# Reading the interface of a minibinder with a HEPN domain-containing protein

The starting design is a helical minibinder of 81 residues, modelled against a HEPN domain-containing protein.

Target sequence: MKEAELLNERSKKFLKEAEDDIKKGFWDLAAFHLEQALQLKLKFLLAKKIGYFSKTHLLSELLREVKKVFPSLSKSLLKEKEKVEELELAYTGARYLPIKYSKEDVKKLLEFVKKAFREVEKHEG

Starting design: SRSEERMRGLSPRGQRLYYEFRAGAREYHRYQAQSQRSPRAKRLSRRYLRKILDIADANPELAEVFVELAAEEAAAARAAQ

Here is the predicted structure of the unmutated complex.
């Protein structure tokens, strides 16, 4: 519970960081922070509801875990599979290549992550 | 180049992975350069990026070689533009 709430607080901080990055025009950094926000939010949900989560950094693996407990939530997020994949690339590629994002790309990713936060909040209970 | 010097010290499997990564990185940069005006090029750039990241993730002992190689390929792509 206390560890889960720390994950939730960190997820919200990363979302605010991403919004600030967008205001400053740091599209690549914003995408990275959006991935971190969603990753931690899903880990928070799993920690709160079943007491543990995989240490994976892959959103796709986390969503498979979420599917076992909240299949409708996982299905809803995976309707936008391309955005999940883009966020995953933003995280996994960071140490090798600066992946270039447009403002429009990042704004779409922001709206997706905000939707995911609202959907998770409906399930965190 | 610096990554080539490191590559010559790798096993035959490591050398094959080096060239596979390099080829993927070159395709990534080729399609990334077109991605603003071509949704197909953007999709292809992401496919090649996923491919080279999968190679790196599966072979963590080669991470330093791949980091150097990635930097060299990015510099070469900038110089070609």
């Amino acid at each position: 519970m206390k560890e889960a709430e720390l994950l939730n607080e960190r997820s919200k901080k990363f979302l605010k960081e991403a919004e600030d990055d967008i205001k400053k025009g740091f599209w690549d950094l914003a995408a990275f922070h959006l991935e971190q926000a969603l990753q931690l939010k899903l880990k928070f949900l799993l920690a709160k509801k079943i007491g543990y989560f995989s240490k994976t950094h892959l959103l796709s693996e986390l969503l498979r875990e979420v599917k076992k407990v909240f299949p409708s939530l996982s299905k809803s997020l995976l309707k936008e599979k391309e955005k999940v994949e883009e966020l995953e690339l933003a995280y996994t590629g960071a140490r090798y290549l600066p992946i270039k994002y447009s403002k429009e790309d990042v704004k779409k990713l922001l709206e997706f992550v905000k939707k995911a936060f609202r959907e998770v909040e409906k399930h965190e209970g | 180049s610096r990554s080539e010097e490191r590559m010559r010290g790798l096993s035959p499997r490591g050398q094959r992975l080096y060239y596979e990564f390099r080829a993927g990185a070159r395709e990534y940069h080729r399609y990334q350069a077109q991605s603003q005006r071509s949704p197909r090029a953007k999709r292809l750039s992401r496919r090649y990026l996923r491919k080279i990241l999968d190679i790196a993730d599966a072979n963590p002992e080669l991470a330093e070689v791949f980091v150097e190689l990635a930097a060299e390929e990015a510099a070469a792509a900038r110089a070609a533009q």

The binder's third helix lies along a target helix. Binder K42, R46 and R50 form salt bridges with target D105, E86 and E88, respectively, while binder L49 and L53 cover target L89, T92, G93, Y96 and I99. Binder A56, F66, V67 and A70 also gather around target Y96, and binder Y28 rests against target L97.

All structures and outcomes here come from computational prediction, with nothing measured. Every replacement is made in the binder, and each variant is compared with the parent, the best design so far.

## Variant 1

If we introduce V to I at position 67, should we expect the binder to improve?

Prediction: No, expect no meaningful change. Both side chains pack against target Y96, and the extra carbon finds no new partner. The starting design remains the parent.

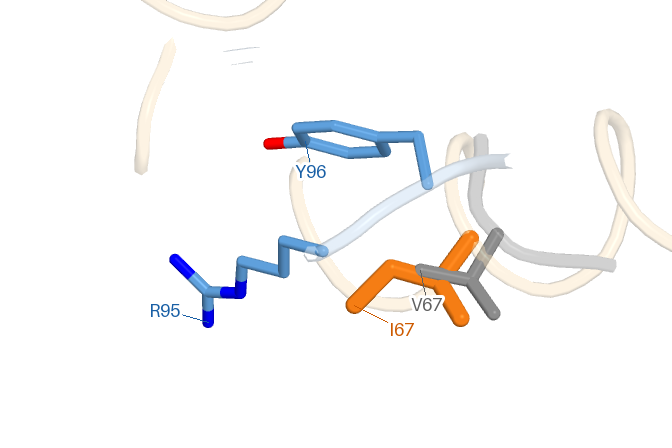
V to I at position 67 beside target R95 and Y96, with the old side chain gray, the new one orange and target residues blue. Here and below, any dashes link polar atoms that lie close in one sampled model; the description keeps to bonds found in a majority of the models.

## Variant 2

Does F to Q at position 66, with A to M at position 74, strengthen or weaken the complex?

Prediction: The pair weakens it, leaving no reliable pose. Binder F66 packs against target Y96, while A74 has no steady contact. Losing the aromatic ring is a plausible cause, but this variant cannot separate the replacements. Neither is kept.

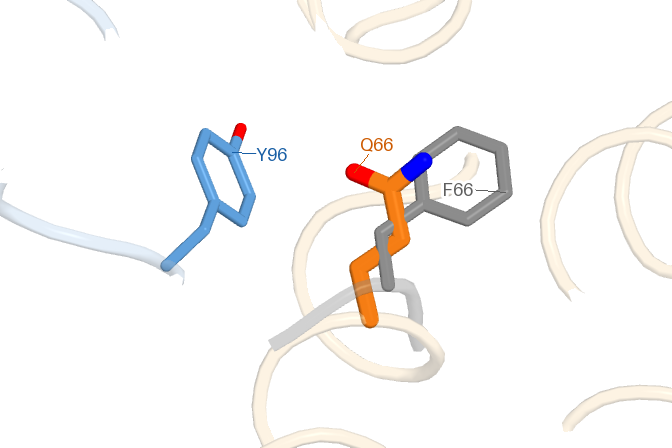
F to Q at position 66 near target Y96, overlaid on the parent's pose.

## Variant 3

Should I expect R to K at position 46 to leave binding intact, or change it?

Prediction: Change it, for the worse. Binder R46 packs against target E86 and L89, pairs with E86's charge and hydrogen-bonds to the backbone of target K100. With lysine the placement becomes uncertain, so positive charge alone seems insufficient. The parent stands.

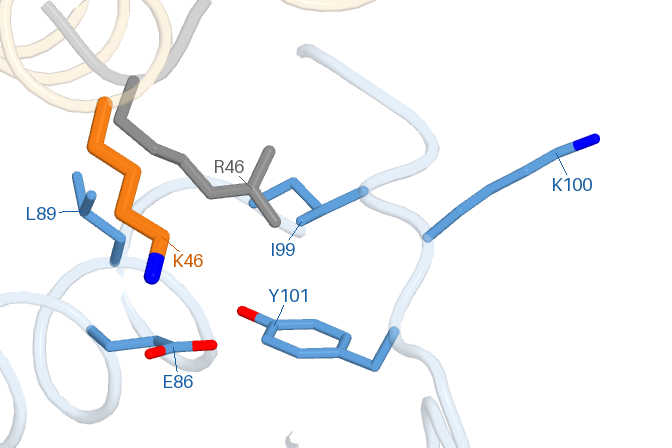
R to K at position 46 near target E86, L89 and K100.

## Variant 4

If we introduce L to E at both positions 49 and 53, should we expect an improvement?

Prediction: No, expect a decline, with no dependable docking. The leucines cover a largely nonpolar target patch that includes L89, Y96 and I99. Burying carboxylates there is probably costly, though each one's share is unknown. Both leucines stay.

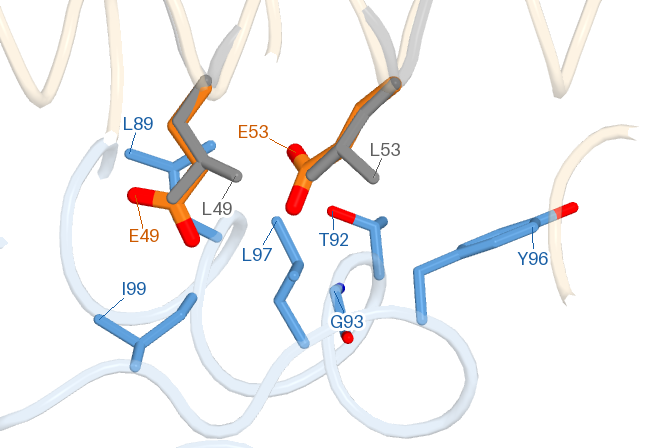
L to E at positions 49 and 53, overlaid on the parent's pose near target L89, Y96 and I99.

## Variant 5

Does Y to L at position 28 strengthen or weaken the complex?

Prediction: It weakens it, and the binder's position is unresolved. Binder Y28 reaches from the second helix to target L97. Leucine is hydrophobic too, but may lack the reach or flat surface needed. Tyrosine stays.

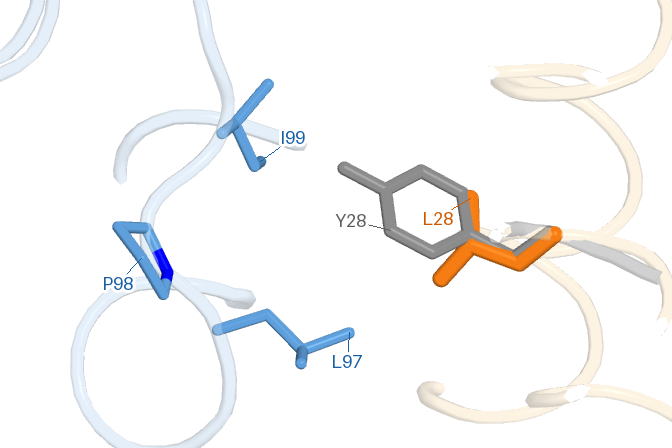
Y to L at position 28, overlaid on the parent's pose beside target L97, P98 and I99.

## Variant 6

Should I expect R to L at position 50, with F to Y at position 66, to leave binding intact or change it?

Prediction: Change it, for the worse, with no convincing arrangement. Leucine cannot reproduce binder R50's salt bridge to target E88, and tyrosine adds a hydroxyl to the ring that meets target Y96. Either could be responsible, and both are dropped.

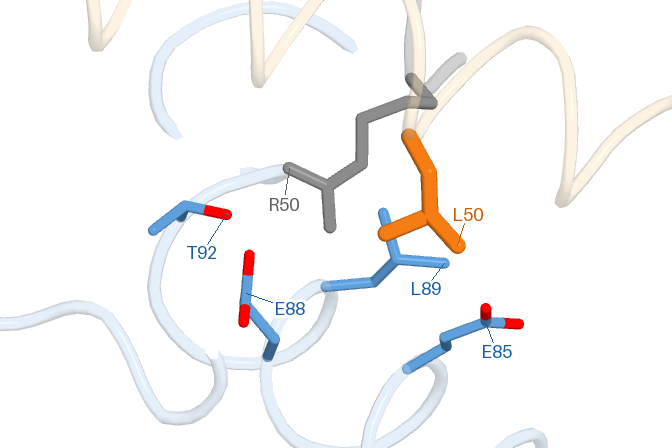
R to L at position 50 near target E85, E88 and L89.

## Variant 7

If we combine R to K at position 46 with A to Y at position 70, should we expect an improvement?

Prediction: No, expect no meaningful change. Binder K46 retains the target E86 salt bridge but lacks the K100 backbone bond. Binder Y70 meets target L97 and P98, where alanine met Y96 and L97. The pose shifts: binder L53 gains target L97 and binder D57 gains target Y96, while binder Y28 and V67 lose their contacts. Since lysine alone scores worse, tyrosine appears to compensate. The parent is unchanged.

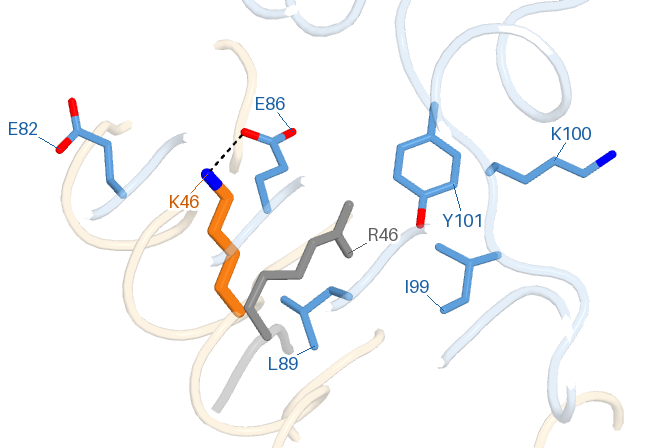
R to K at position 46, in the double variant, near target E86, L89 and K100.

## Variant 8

Does L to M at position 53 strengthen or weaken the complex?

Prediction: It weakens it, and no clear pose emerges. Binder L53 fits against target T92, G93 and Y96. Methionine is also nonpolar, so its longer, unbranched shape may be the problem. Leucine stays.

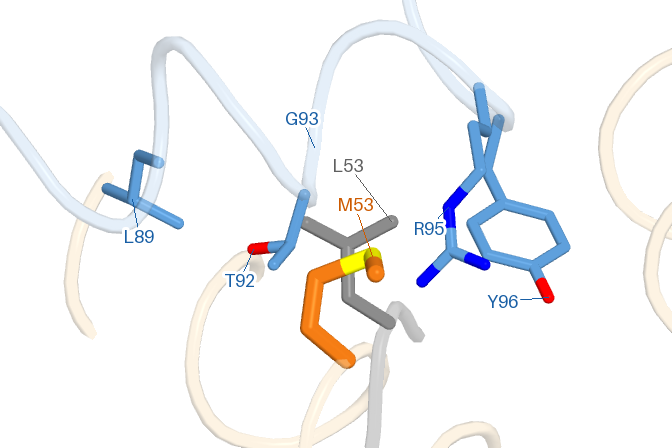
L to M at position 53 facing target T92, G93 and Y96.

## Variant 9

Should I expect R to Q at position 46 to leave binding intact, or change it?

Prediction: Leave it intact. Glutamine still packs against target E86 and L89, without arginine's salt bridge or backbone bond. Binder K42 now pairs with E86, and binder Q36 hydrogen-bonds to target D105, perhaps making up the difference. Charge at position 46 looks dispensable, but the parent stands.

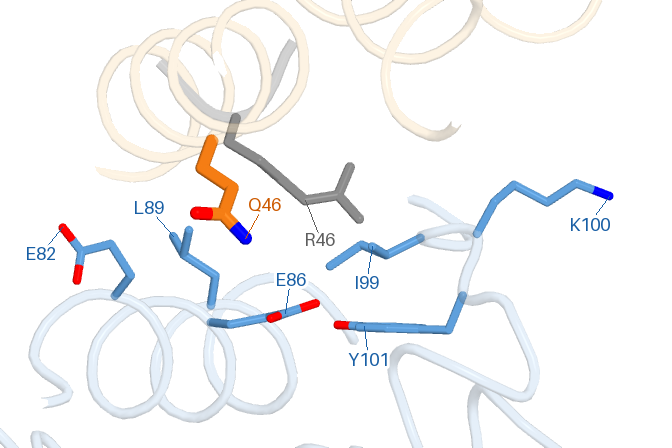
R to Q at position 46 near target E86, L89 and K100.

## Variant 10

If we introduce R to S at position 46, should we expect an improvement?

Prediction: No, expect a decline, with uncertain docking. Serine is probably too short for the packing against target E86 and L89 that arginine and glutamine share. It is not kept.

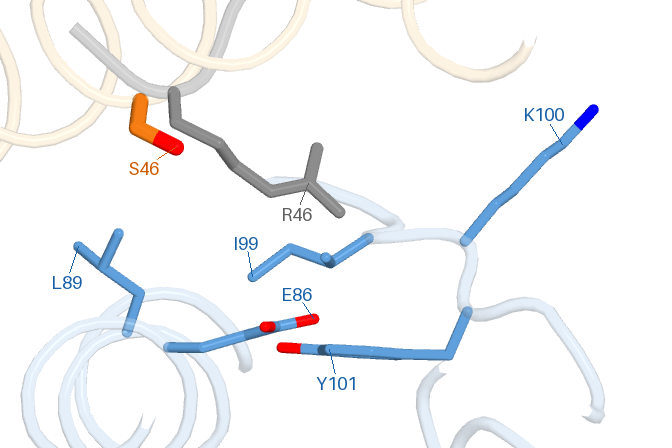
R to S at position 46 near target E86 and L89.

## Variant 11

Does L to N at position 49 strengthen or weaken the complex?

Prediction: It weakens it, leaving the placement in doubt. Binder L49 touches target L89 and I99, whose side chains offer an amide no hydrogen-bond partners. Burying that amide may be the cost. Leucine stays.

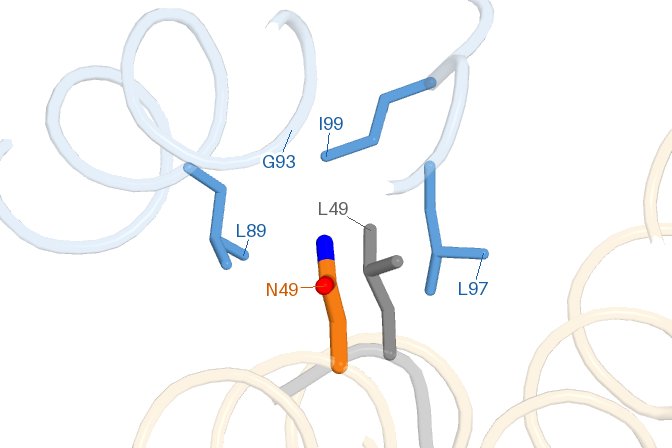
L to N at position 49 near target L89, L97 and I99.

## Variant 12

Should I expect H to K at position 29 to leave binding intact, or change it?

Prediction: Change it, for the worse, with no trustworthy pose. Binder H29 only grazes target L97, so the contacts do not explain this result. Histidine stays.

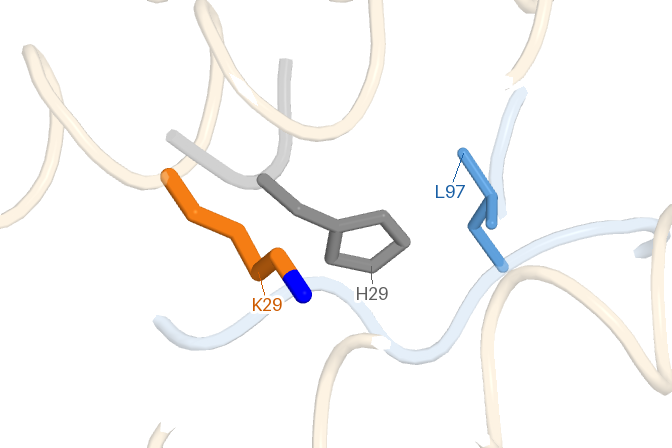
H to K at position 29 beside target L97.

## Variant 13

If we introduce F to Q at position 66 alone, should we expect an improvement?

Prediction: No, expect a decline, again without a settled pose. This isolates one replacement from variant 2. Binder F66's ring may matter for packing against target Y96, for supporting the binder's fold, or both. It stays.

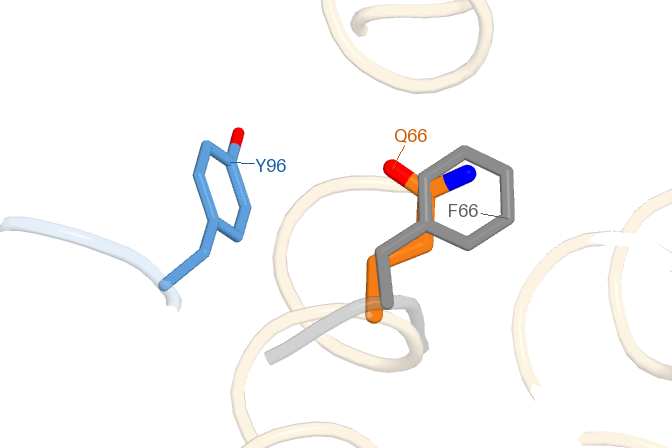
F to Q at position 66 beside target Y96.

## Variant 14

Does L to S at position 49, with L to V at position 53, strengthen or weaken the complex?

Prediction: It does neither. Of the leucines' target partners, S49 keeps only L89 and V53 only T92. Binder R50 also loses target L89, and binder A70 loses target L97. However, binder F21, H29 and K42 gain target Y96, P98 and E86, respectively. These contacts may offset the losses, so the leucines are not strictly required. The parent stands.

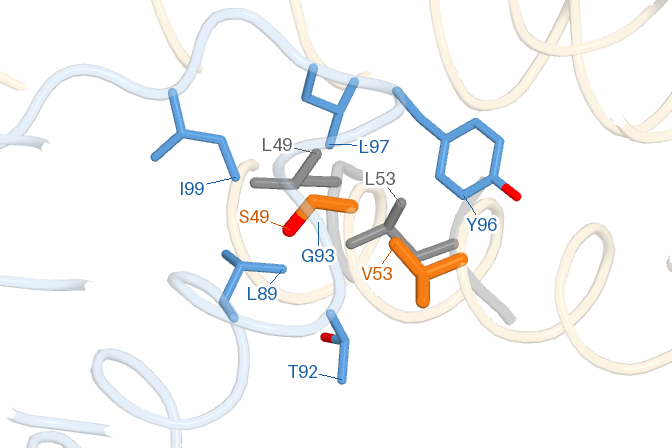
L to S at position 49 and L to V at position 53 near target L89, T92 and Y96.

## Variant 15

Should I expect R to E at position 50 to leave binding intact, or change it?

Prediction: Change it, for the worse, and the docking becomes unreliable. Binder R50 pairs with target E88 and packs against target L89. Glutamate would probably be repelled by E88 and nearby target E85. Arginine stays.

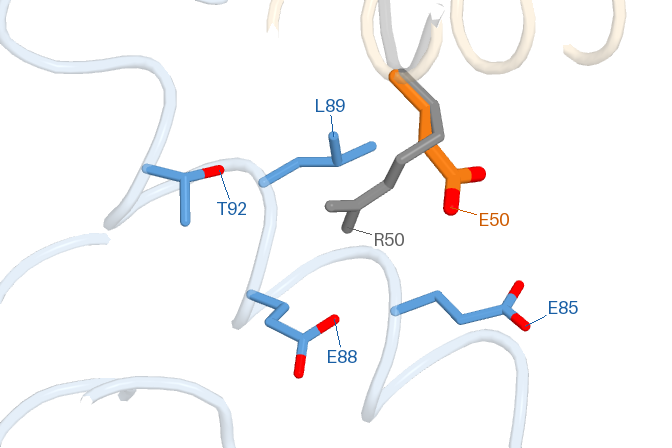
R to E at position 50, overlaid on the parent's pose near target E85, E88 and L89.

## Variant 16

If we introduce R to M at position 46, should we expect an improvement?

Prediction: Yes, expect an improvement. Methionine gives up arginine's salt bridge and backbone bond but packs against target E85 as well as E86 and L89. Binder K42 takes over the pairing with E86, and binder R43 meets target E82. The site seems to reward nonpolar packing, though lysine's decline shows that length alone is not enough. This becomes the parent.

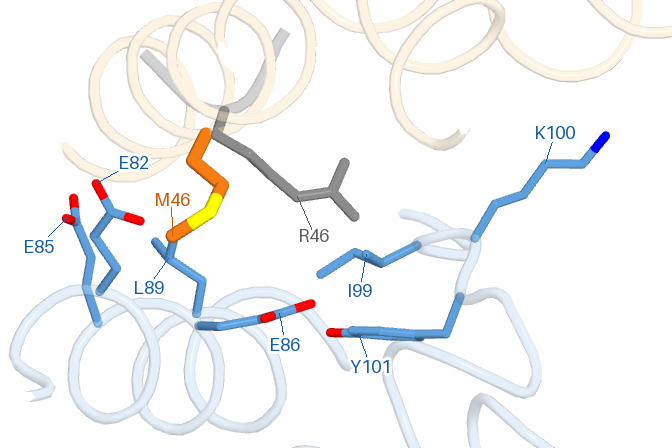
R to M at position 46 against target E85, E86 and L89.

## Variant 17

Does L to V at position 69, with A to D at position 74, strengthen or weaken the complex?

Prediction: The pair strengthens it. Position 69 has no steady target contact before or after, whereas binder D74 forms a salt bridge with target K100 that alanine could not. That bridge is the likelier cause, but neither replacement is tested alone. Both enter the parent.

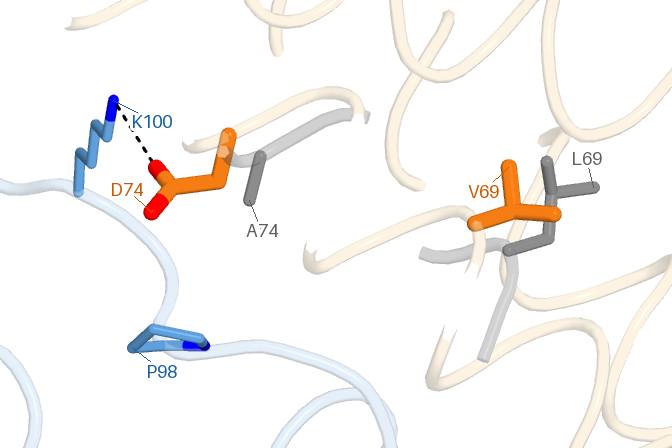
L to V at position 69 and A to D at position 74, with target P98 and K100.

## Variant 18

Should I expect D to E at position 57 to leave binding intact, or change it?

Prediction: Change it, for the better. In the current parent, binder D57 pairs with target R95, whereas the longer glutamate hydrogen-bonds to target Y96. Binder L53 regains target T92, and binder R50 loses its bridge to target E88. A better fit around Y96 may outweigh the lost salt bridges. Glutamate is carried forward.

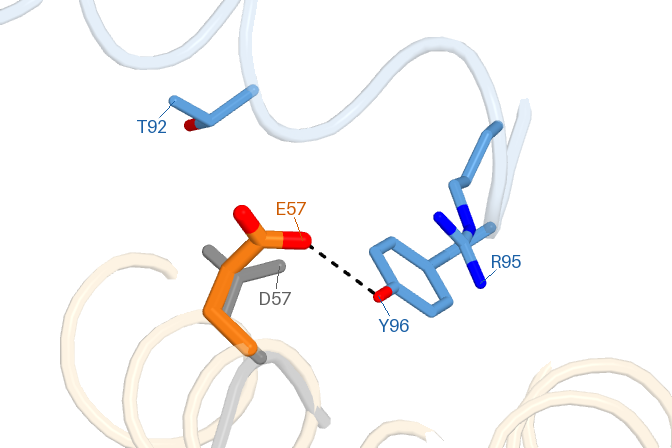
D to E at position 57 near target T92, R95 and Y96.

## What this target wants

The best design is variant 18, carrying binder M46, V69, D74 and E57. Its interface is confidently modelled, and its predicted binding is far better than the starting design's.

Final design: SRSEERMRGLSPRGQRLYYEFRAGAREYHRYQAQSQRSPRAKRLSMRYLRKILDIAEANPELAEVFVEVAAEEDAAARAAQ

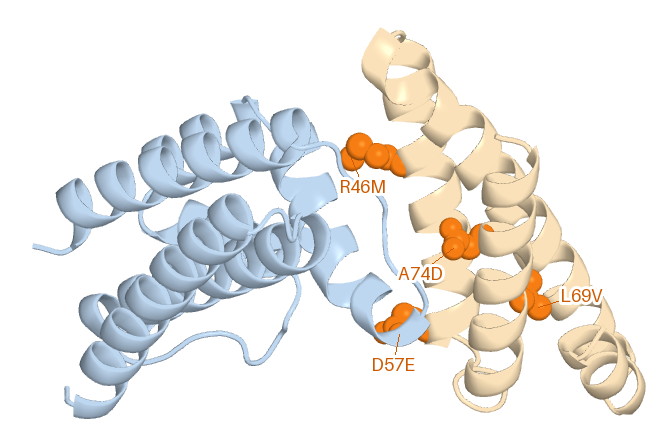
The final complex, with the target pale blue, the binder pale orange and side chains that differ from the start as orange spheres.

The predictions favor a nonpolar center: binder M46 against target E85, E86 and L89, binder L49 against target L89, L97 and I99, and binder L53 against target T92, G93 and Y96. Binder A56 and V67 also pack against Y96, and E57 hydrogen-bonds to it. Aromatic rings are preferred at binder positions 28 and 66, although in the final model Y28 bonds to the target K100 backbone and F66 makes no steady target contact.

Around this center, the predictions favor complementary charges. Binder K42 pairs with target E86 and D105, binder R50 now with target E85, and binder D74 with target K100. Binder Q32 and Q36 add contacts to target K100 and S102, while binder R78 remains close to the like charge of K100.

They disfavor serine or an uncompensated lysine at binder position 46, asparagine at 49, methionine at 53, glutamates at 49 and 53 together, and glutamate at 50. Leucine at 28, lysine at 29 and glutamine at 66 are also best avoided.